The target was a bacterial DUF2249 domain-containing protein, possibly a single domain of a longer chain. Its modelled binding site combined a helical surface with neighbouring strands and loops.

Target sequence: MELDVREIPPRERHPRIFALFDALKPGEGFVLVNDHDPKPLYYQFQAERPGQVDWTYLEEGPSVWRVRIGKR

Starting nanobody (VHH): QVQLVETGGGLVQPGGSLRLSCAASGFSLGDFFAGWARQVPGKGLEWVSRIYSDGDTWYQDSVKGRFTISRDNAKSTVYLQMNSLKPEDTAVYYCAKLITEGGIIELLWGQGTQVTVSS

Backbone model:
Amino acid sequence: MELDVREIPPRERHPRIFALFDALKPGEGFVLVNDHDPKPLYYQFQAERPGQVDWTYLEEGPSVWRVRIGKR
Amino acid sequence: QVQLVETGGGLVQPGGSLRLSCAASGFSLGDFFAGWARQVPGKGLEWVSRIYSDGDTWYQDSVKGRFTISRDNAKSTVYLQMNSLKPEDTAVYYCAKLITEGGIIELLWGQGTQVTVSS
Repeated sequence: MELDVREIPPRERHPRIFALFDALKPGEGFVLVNDHDPKPLYYQFQAERPGQVDWTYLEEGPSVWRVRIGKR
Repeated sequence: QVQLVETGGGLVQPGGSLRLSCAASGFSLGDFFAGWARQVPGKGLEWVSRIYSDGDTWYQDSVKGRFTISRDNAKSTVYLQMNSLKPEDTAVYYCAKLITEGGIIELLWGQGTQVTVSS
């Protein structure tokens, strides 16, 4: 299951990604599809949802980035 | 095309009750996540209650014991029963449902319904 944010304005992306993450039960996850490295999002998850997040790069650009974001 | 429509908002006195409904139209909606969030002026959007695919529920501390989320899967409808309403519950209430379409997962949001608690 993918959440593709490439058509979403950048300032709206993180709130939508966090809303989806909060809707997950432990063991569930999704694949984020982004137009650039979502590394800033990774740091935000570490700060705001510590210990809850599994993060796995699946595709690392240059034009398409895919990261699996799972809830522990 | 899937759309969410909230109904049941309005003006109510403190201590009163309202029941919000959120109906989905479209195809392929199952017993997935659904929830209610509210937009309180000056505070941004906050989750009020959530109901998960396995039937588990979650409530924000400020509404626990007063609000009850439920759903009717045959009607693709989720409800929020709001009892003992307080002025601080005044907000625009949005429903959200998790949908999947063509391998894409998304939280779909409704248009919102105003709840005003005032003497």

The site comprised target Arg16, Ala19, Leu20, Asp22 and Ala23 in helix, Glu2, Leu3 and Phe30 in strands, and Met1, Leu24 and Lys25 in loops. Numbering is sequential along each chain and follows no antibody scheme. All structures and effects on binding were computed, not measured. The starting nanobody, which could not be placed reliably on the target, served as the first working design.

## Variant 1: Y52D and D56L

Replacing two CDR2 residues, Y52D and D56L, was predicted to impair binding. The pair removed an aromatic ring and moved a negative charge, but neither complex was defined well enough for contacts to explain the result.

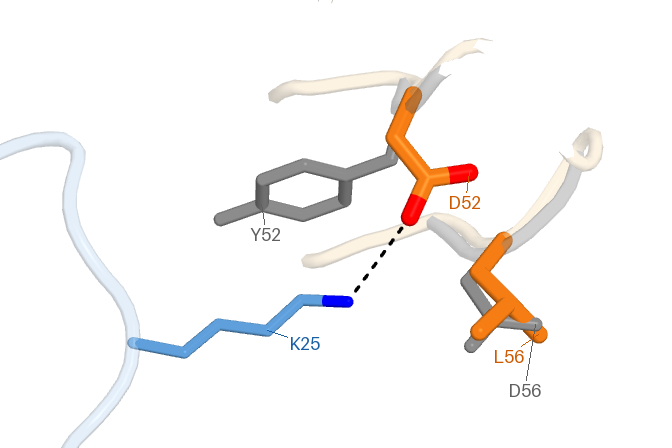
Y52D and D56L near target Lys25, with the old binder laid onto the new pose; in close-ups, old side chains are gray, new ones orange and target residues blue. These views use one predicted model apiece and draw its polar contacts as dashes; the text counts only contacts that most of the models share.

## Variant 2: R50T and G103W

R50T in CDR2 with G103W in CDR3 came out behind the start in the prediction. The binder lost a positive charge and traded a flexible glycine for a bulky ring. Its placement remained uncertain, leaving the cause open.

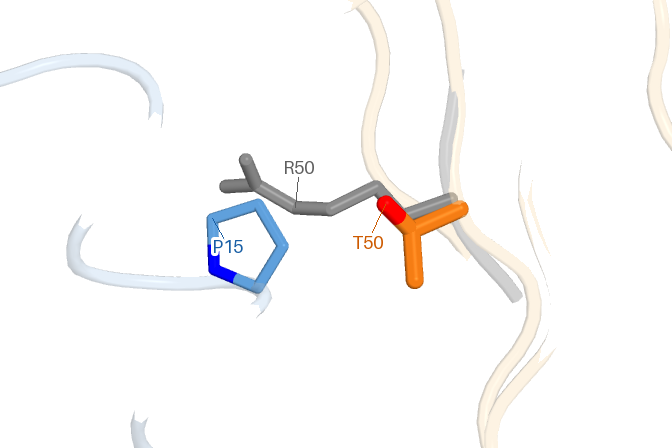
R50T near target Pro15, with the old binder laid onto the new pose.

## Variant 3: Y52W and D54Y

With Y52W and D54Y, predicted affinity was lower. The added aromatic bulk in CDR2 produced no dependable binding geometry to interpret, and the start remained the working design.

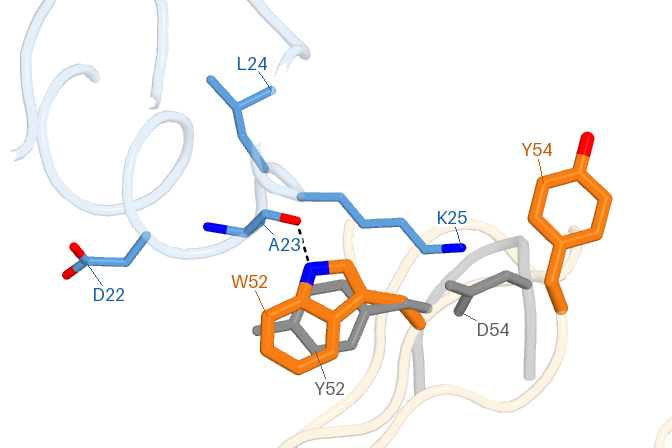
Y52W and D54Y beside target Asp22, Ala23, Leu24 and Lys25.

## Variant 4: F33M

The CDR1 replacement F33M was predicted to improve binding greatly and was carried forward. The nanobody now took up a defined position, in which its Met33 only grazed target Ala23. So light a contact suggested that the benefit lay in exchanging a rigid ring for a slimmer, flexible chain, which may have let the surrounding binder surface settle against the helix.

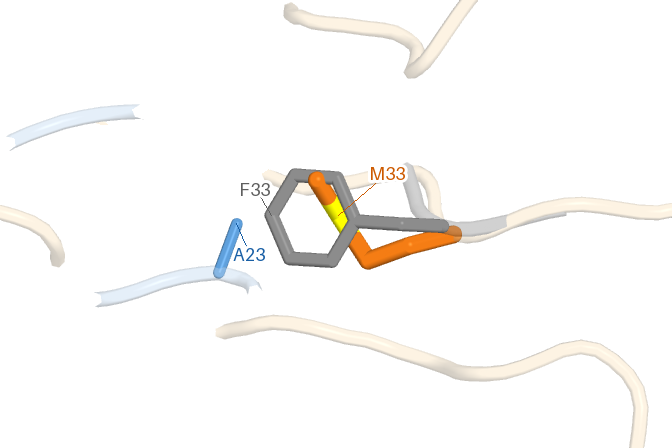
F33M beside target Ala23.

## Variant 5: T57L and E106D

T57L in CDR2 and E106D in CDR3 were together computed to be favorable, and both entered the working design. Binder Glu106 had only brushed target Leu3, whereas Asp106 rested against it and formed a salt bridge with target Arg16. The shorter acid appeared to position its charge better. Binder residue 57 made no consistent contact before or after, although its contribution was not tested separately.

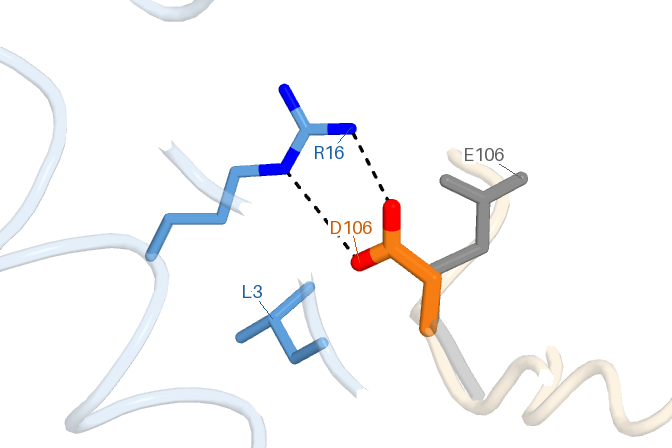
E106D with target Leu3 and Arg16.

## Variant 6: Y52Q and D56S

The variant carrying Y52Q and D56S was expected to be a much weaker binder. In the working design, Tyr52 hydrogen-bonded to the backbone of target Ala23 and lay against target Lys25, while binder Asp56 touched that lysine and formed a salt bridge with it. Without the ring and the charge, the nanobody could no longer be placed reliably, suggesting that this part of CDR2 anchored it.

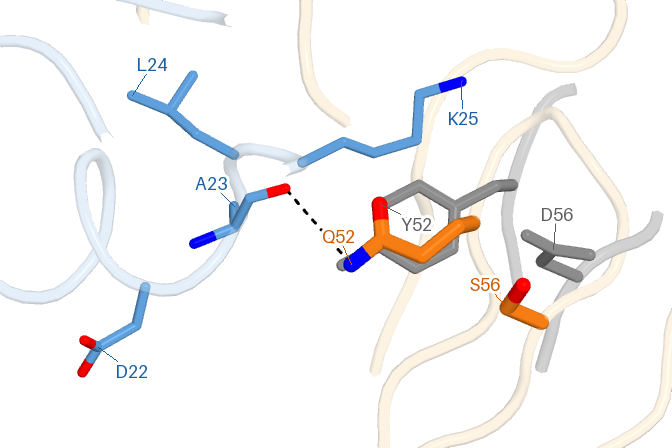
Y52Q and D56S beside target Asp22, Ala23, Leu24 and Lys25.

## Variant 7: G103I

G103I in CDR3 lowered predicted affinity. Isoleucine kept the glycine's backbone-to-backbone hydrogen bond with target Glu2 and added packing against that residue. Elsewhere, binder Trp47 shifted its packing from target Ala23 to Ala19, and binder Asp56 no longer lay against target Lys25. The branched side chain may have gained local contact at the expense of the wider fit.

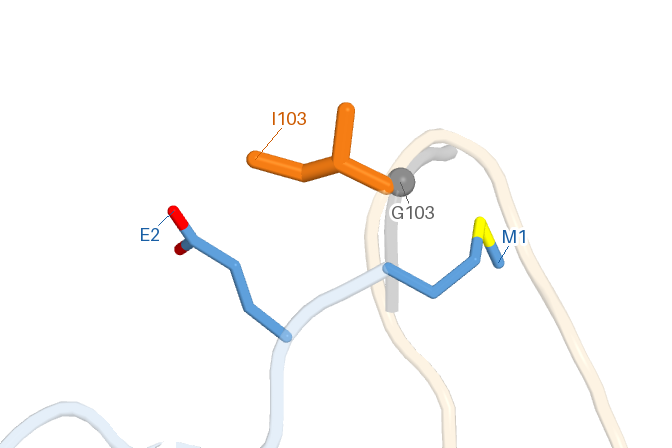
G103I with target Met1 and Glu2.

## Variant 8: F32G and I104N

F32G in CDR1 with I104N in CDR3 came out ahead in the prediction, and both were retained. Binder residue 32 had no persistent contact in either form, and residue 104 only skimmed target Met1 and Glu2 in both. Binder Asp56 lost its packing against target Lys25 but kept the salt bridge. These contacts did not explain the gain, though removing two hydrophobic side chains may have changed the loops' preferred shapes.

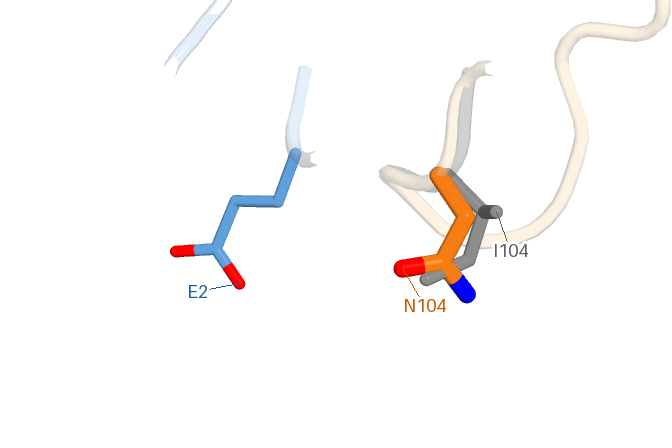
I104N beside target Glu2.

## Variant 9: G30S and D106E

Combining G30S with the reversion D106E was computed to be unfavorable. Binder residue 30, in CDR1, stayed clear of the interface. The longer Glu106 lost the salt bridge to target Arg16 and most of the contact with Leu3, mirroring variant 5. Binder Met33 also lost its packing against target Ala23, while binder Asp56 regained its packing against Lys25.

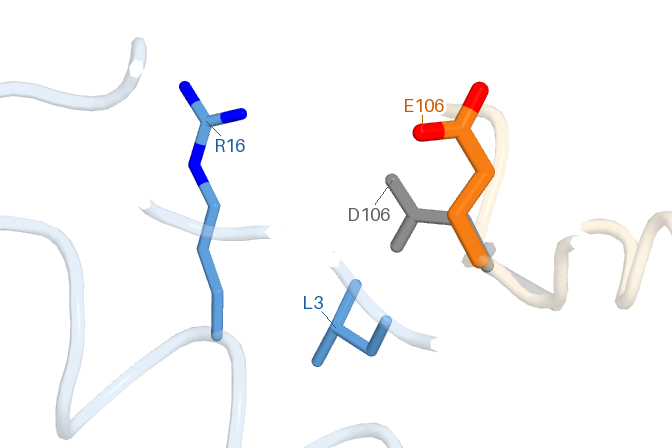
D106E with target Leu3 and Arg16.

## Variant 10: Y52D and D56R

Y52D with D56R was predicted to impair binding. Binder Asp52 still touched target Lys25 but lacked the tyrosine's hydrogen bond to Ala23. Arg56 gave up the salt bridge and made no lasting contact, as might be expected of a positive side chain near a lysine. A new hydrogen bond from binder Ser53 to target Lys25 apparently did not compensate.

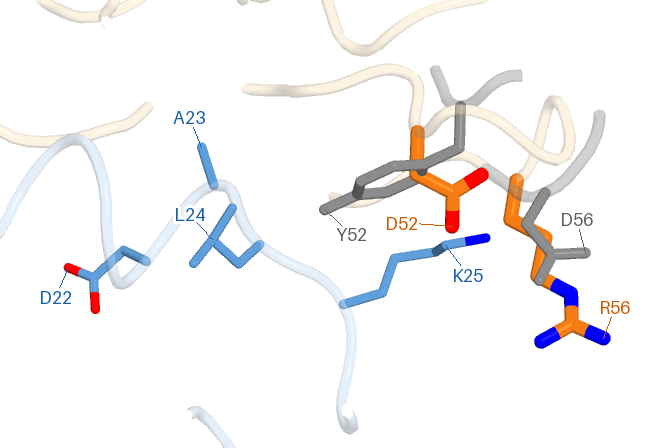
Y52D and D56R beside target Asp22, Ala23, Leu24 and Lys25.

## Variant 11: Y52F and I105L

Y52F and I105L together gave a much lower predicted affinity. Lacking the hydroxyl, binder Phe52 stayed against target Lys25 but lost the bond to Ala23. In CDR3, Leu105 preserved the contacts with target Met1 and Leu20 and the backbone bond to Glu2, but lost the isoleucine's packing against Glu2. Binder Asp106 also parted from target Leu3, while binder Trp47 gained contact with Asp22. Two conservative replacements thus disturbed both loops' contacts at once.

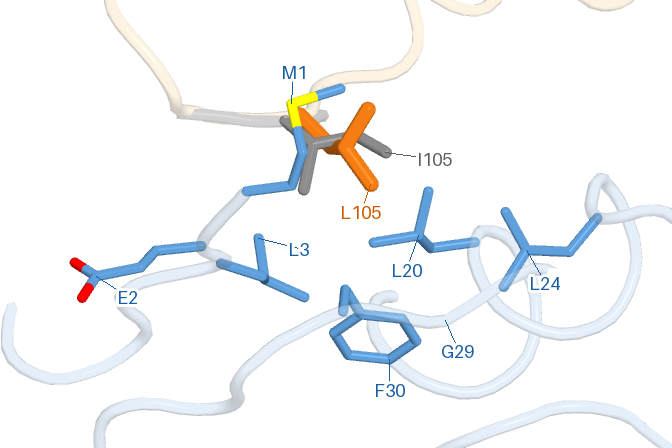
I105L among target Met1, Glu2, Leu3, Leu20, Leu24, Gly29 and Phe30.

## Variant 12: D106E and L107F

The CDR3 pair D106E and L107F came out far behind in the prediction. Here binder Glu106 kept both the contact with target Leu3 and the salt bridge to Arg16. Binder Leu107 had rested on target Ala19 and Leu20, whereas Phe107 met Leu20 and Ala23. The larger ring may have fitted the helix poorly, although its effect was not isolated.

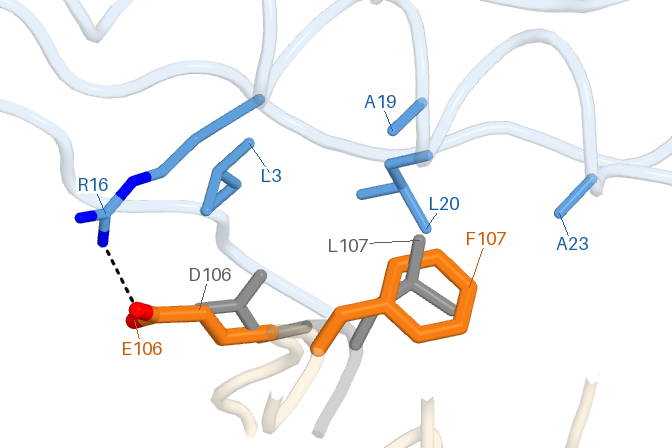
L107F and D106E with target Leu3, Arg16, Ala19, Leu20 and Ala23.

## Variant 13: L98W

On its own, L98W in CDR3 was computed to be strongly unfavorable. The leucine had scarcely reached target Leu20, while tryptophan pressed against Leu20, Ala23 and Leu24. Binder Trp47 and Asp56 gained packing against target Ala19 and Lys25, respectively, but binder Met33 lost its packing against Ala23, as did Ile105 against Glu2. The indole probably crowded a space that its neighbours needed.

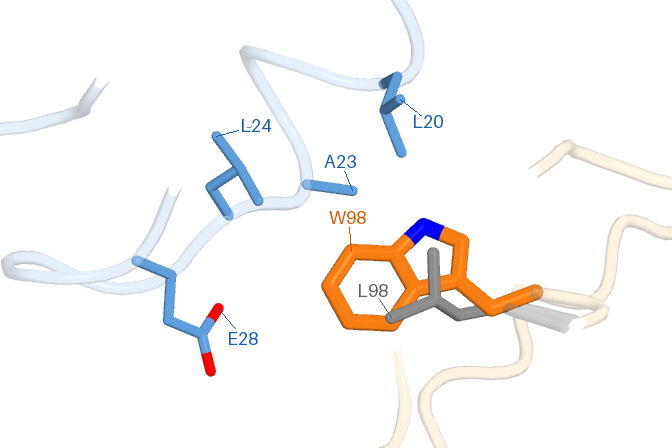
L98W with target Leu20, Ala23, Leu24 and Glu28.

## Variant 14: D31N and W58D

D31N in CDR1 with W58D in CDR2 was expected to give a far weaker binder. Neither position held a stable contact before or after, yet binder Arg50 lost its packing against target Ala23, and binder Tyr52 lost its hydrogen bond to the same residue. The effect appeared indirect, perhaps because Trp58 had supported the shape of CDR2.

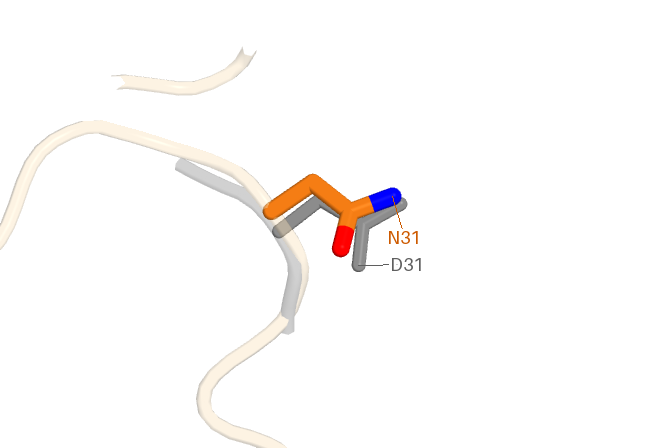
D31N, with no target residue near enough to be drawn.

## Variant 15: Y52H and L107V

With Y52H and L107V, predicted affinity fell. Binder His52 remained against target Lys25 without bonding to Ala23, and the smaller Val107 reached target Leu20 but no longer Ala19. Framework Trp47 gained contact with target Asp22 but lost its hydrogen bond to the Ala19 backbone. Both new side chains may have been too short for their roles.

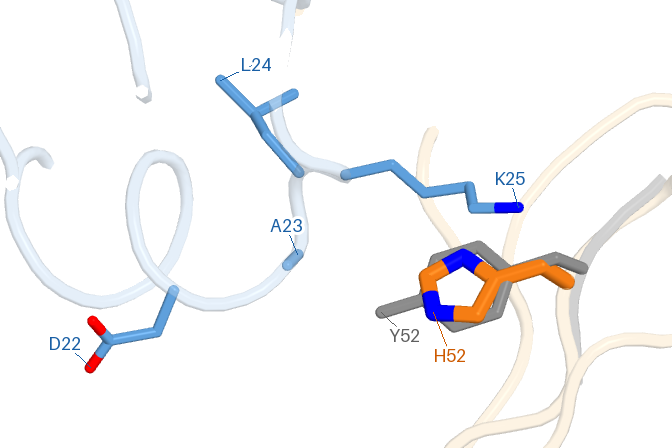
Y52H beside target Asp22, Ala23, Leu24 and Lys25.

## Variant 16: R50Q and Y52F

R50Q and Y52F in CDR2 were predicted to weaken binding. Glutamine preserved the arginine's hydrogen bond to the backbone of target Asp22, but not its packing against Ala23. Binder Phe52 again touched target Lys25 without bonding to Ala23, and binder Trp47 also lost contact with that alanine. The losses converged on Ala23, suggesting that a close fit around it mattered.

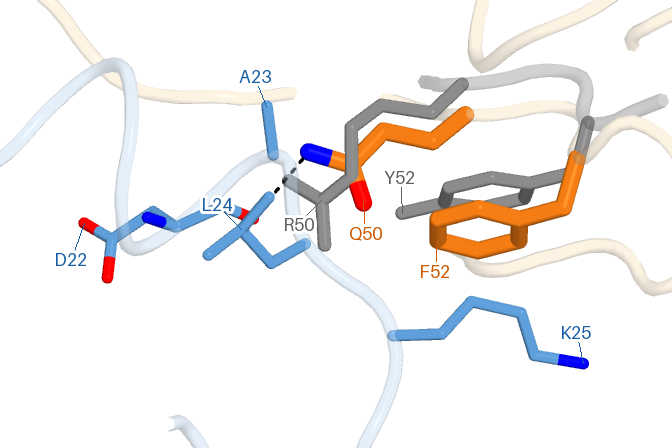
Y52F and R50Q beside target Asp22, Ala23, Leu24 and Lys25.

## Variant 17: Y52I

The single replacement Y52I fell far behind the working design in the prediction, and the nanobody no longer had a well-defined position. Isoleucine offered neither a flat ring to lie along target Lys25 nor a hydroxyl for the Ala23 backbone. This variant isolated the importance of binder Tyr52, though it did not separate those two roles.

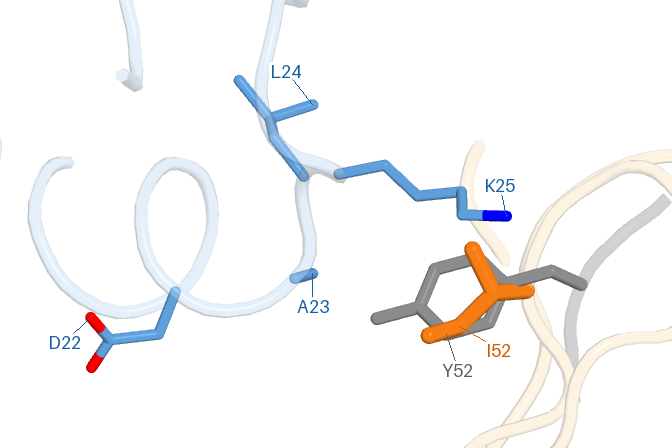
Y52I near target Asp22, Ala23, Leu24 and Lys25, with the variant laid onto the earlier design's pose.

## Variant 18: T100I and I105L

T100I and I105L in CDR3 were predicted to impair binding severely. Binder Ile100 lost the threonine's contact with target Met1. Leu105 kept its backbone bond to target Glu2 and its contacts with Met1 and Leu20, but exchanged packing against Glu2 for Phe30. Binder Asp56 regained packing against target Lys25. As in variant 11, binder Asp106 separated from target Leu3, hinting that the branching of residue 105 helped position its neighbour.

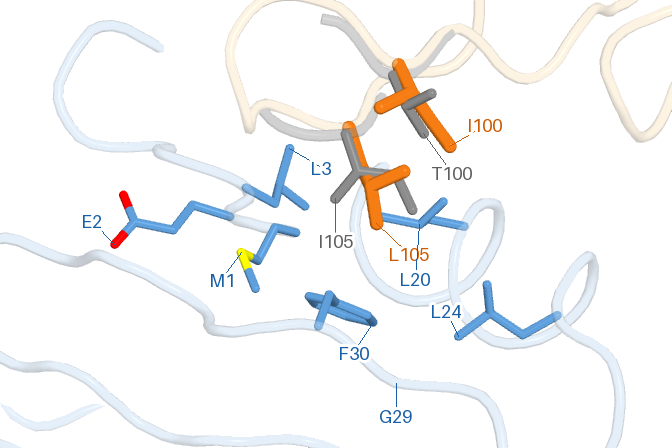
I105L and T100I among target Met1, Glu2, Leu3, Leu20, Leu24, Gly29 and Phe30.

## The resulting design and its interface

Variant 8 was the best overall. It carried F32G, F33M, T57L, I104N and E106D, came out far ahead of the start in the prediction, and had a confidently modelled interface.

Final sequence: QVQLVETGGGLVQPGGSLRLSCAASGFSLGDGMAGWARQVPGKGLEWVSRIYSDGDLWYQDSVKGRFTISRDNAKSTVYLQMNSLKPEDTAVYYCAKLITEGGNIDLLWGQGTQVTVSS

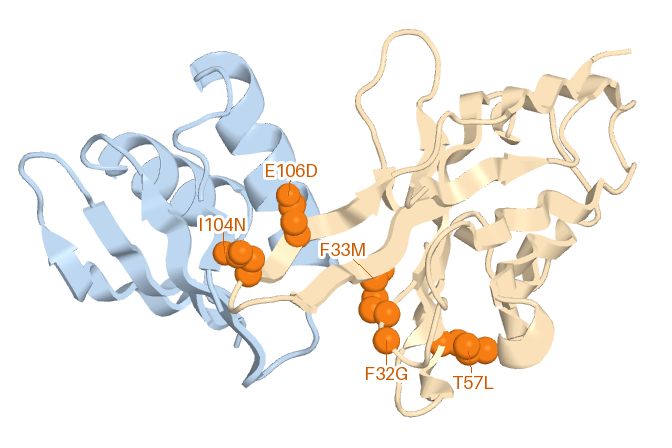
The whole final complex, with the target pale blue, the binder pale orange and side chains that differ from the start as orange spheres.

The predictions favored a binder that enclosed target Ala23 and hydrogen-bonded to the backbone around it. Binder Trp47, Arg50 and Tyr52 bonded to target Ala19, Asp22 and Ala23, respectively, with a flexible Met33 fitting alongside. Tyrosine suited position 52 by supplying both a hydroxyl and a ring, while acidic binder residues 54 and 56 paired with target Lys25.

In CDR3, the predictions favored Gly103 and Ile105 bonding to the backbone of target Glu2, Thr100 against target Met1, and the short acid Asp106 at target Leu3 and Arg16. Medium-sized aliphatic side chains at binder positions 105 and 107 covered target Leu20. Several of these preferences rested on paired replacements and were therefore tentative.

The predictions argued against bulky side chains at binder positions 33, 98 and 103, replacing Tyr52, and probably removing the charge at 56, reshaping 105 or 107, or disturbing supporting residues such as Trp58. Added contact was not computed to be favorable when it displaced this network.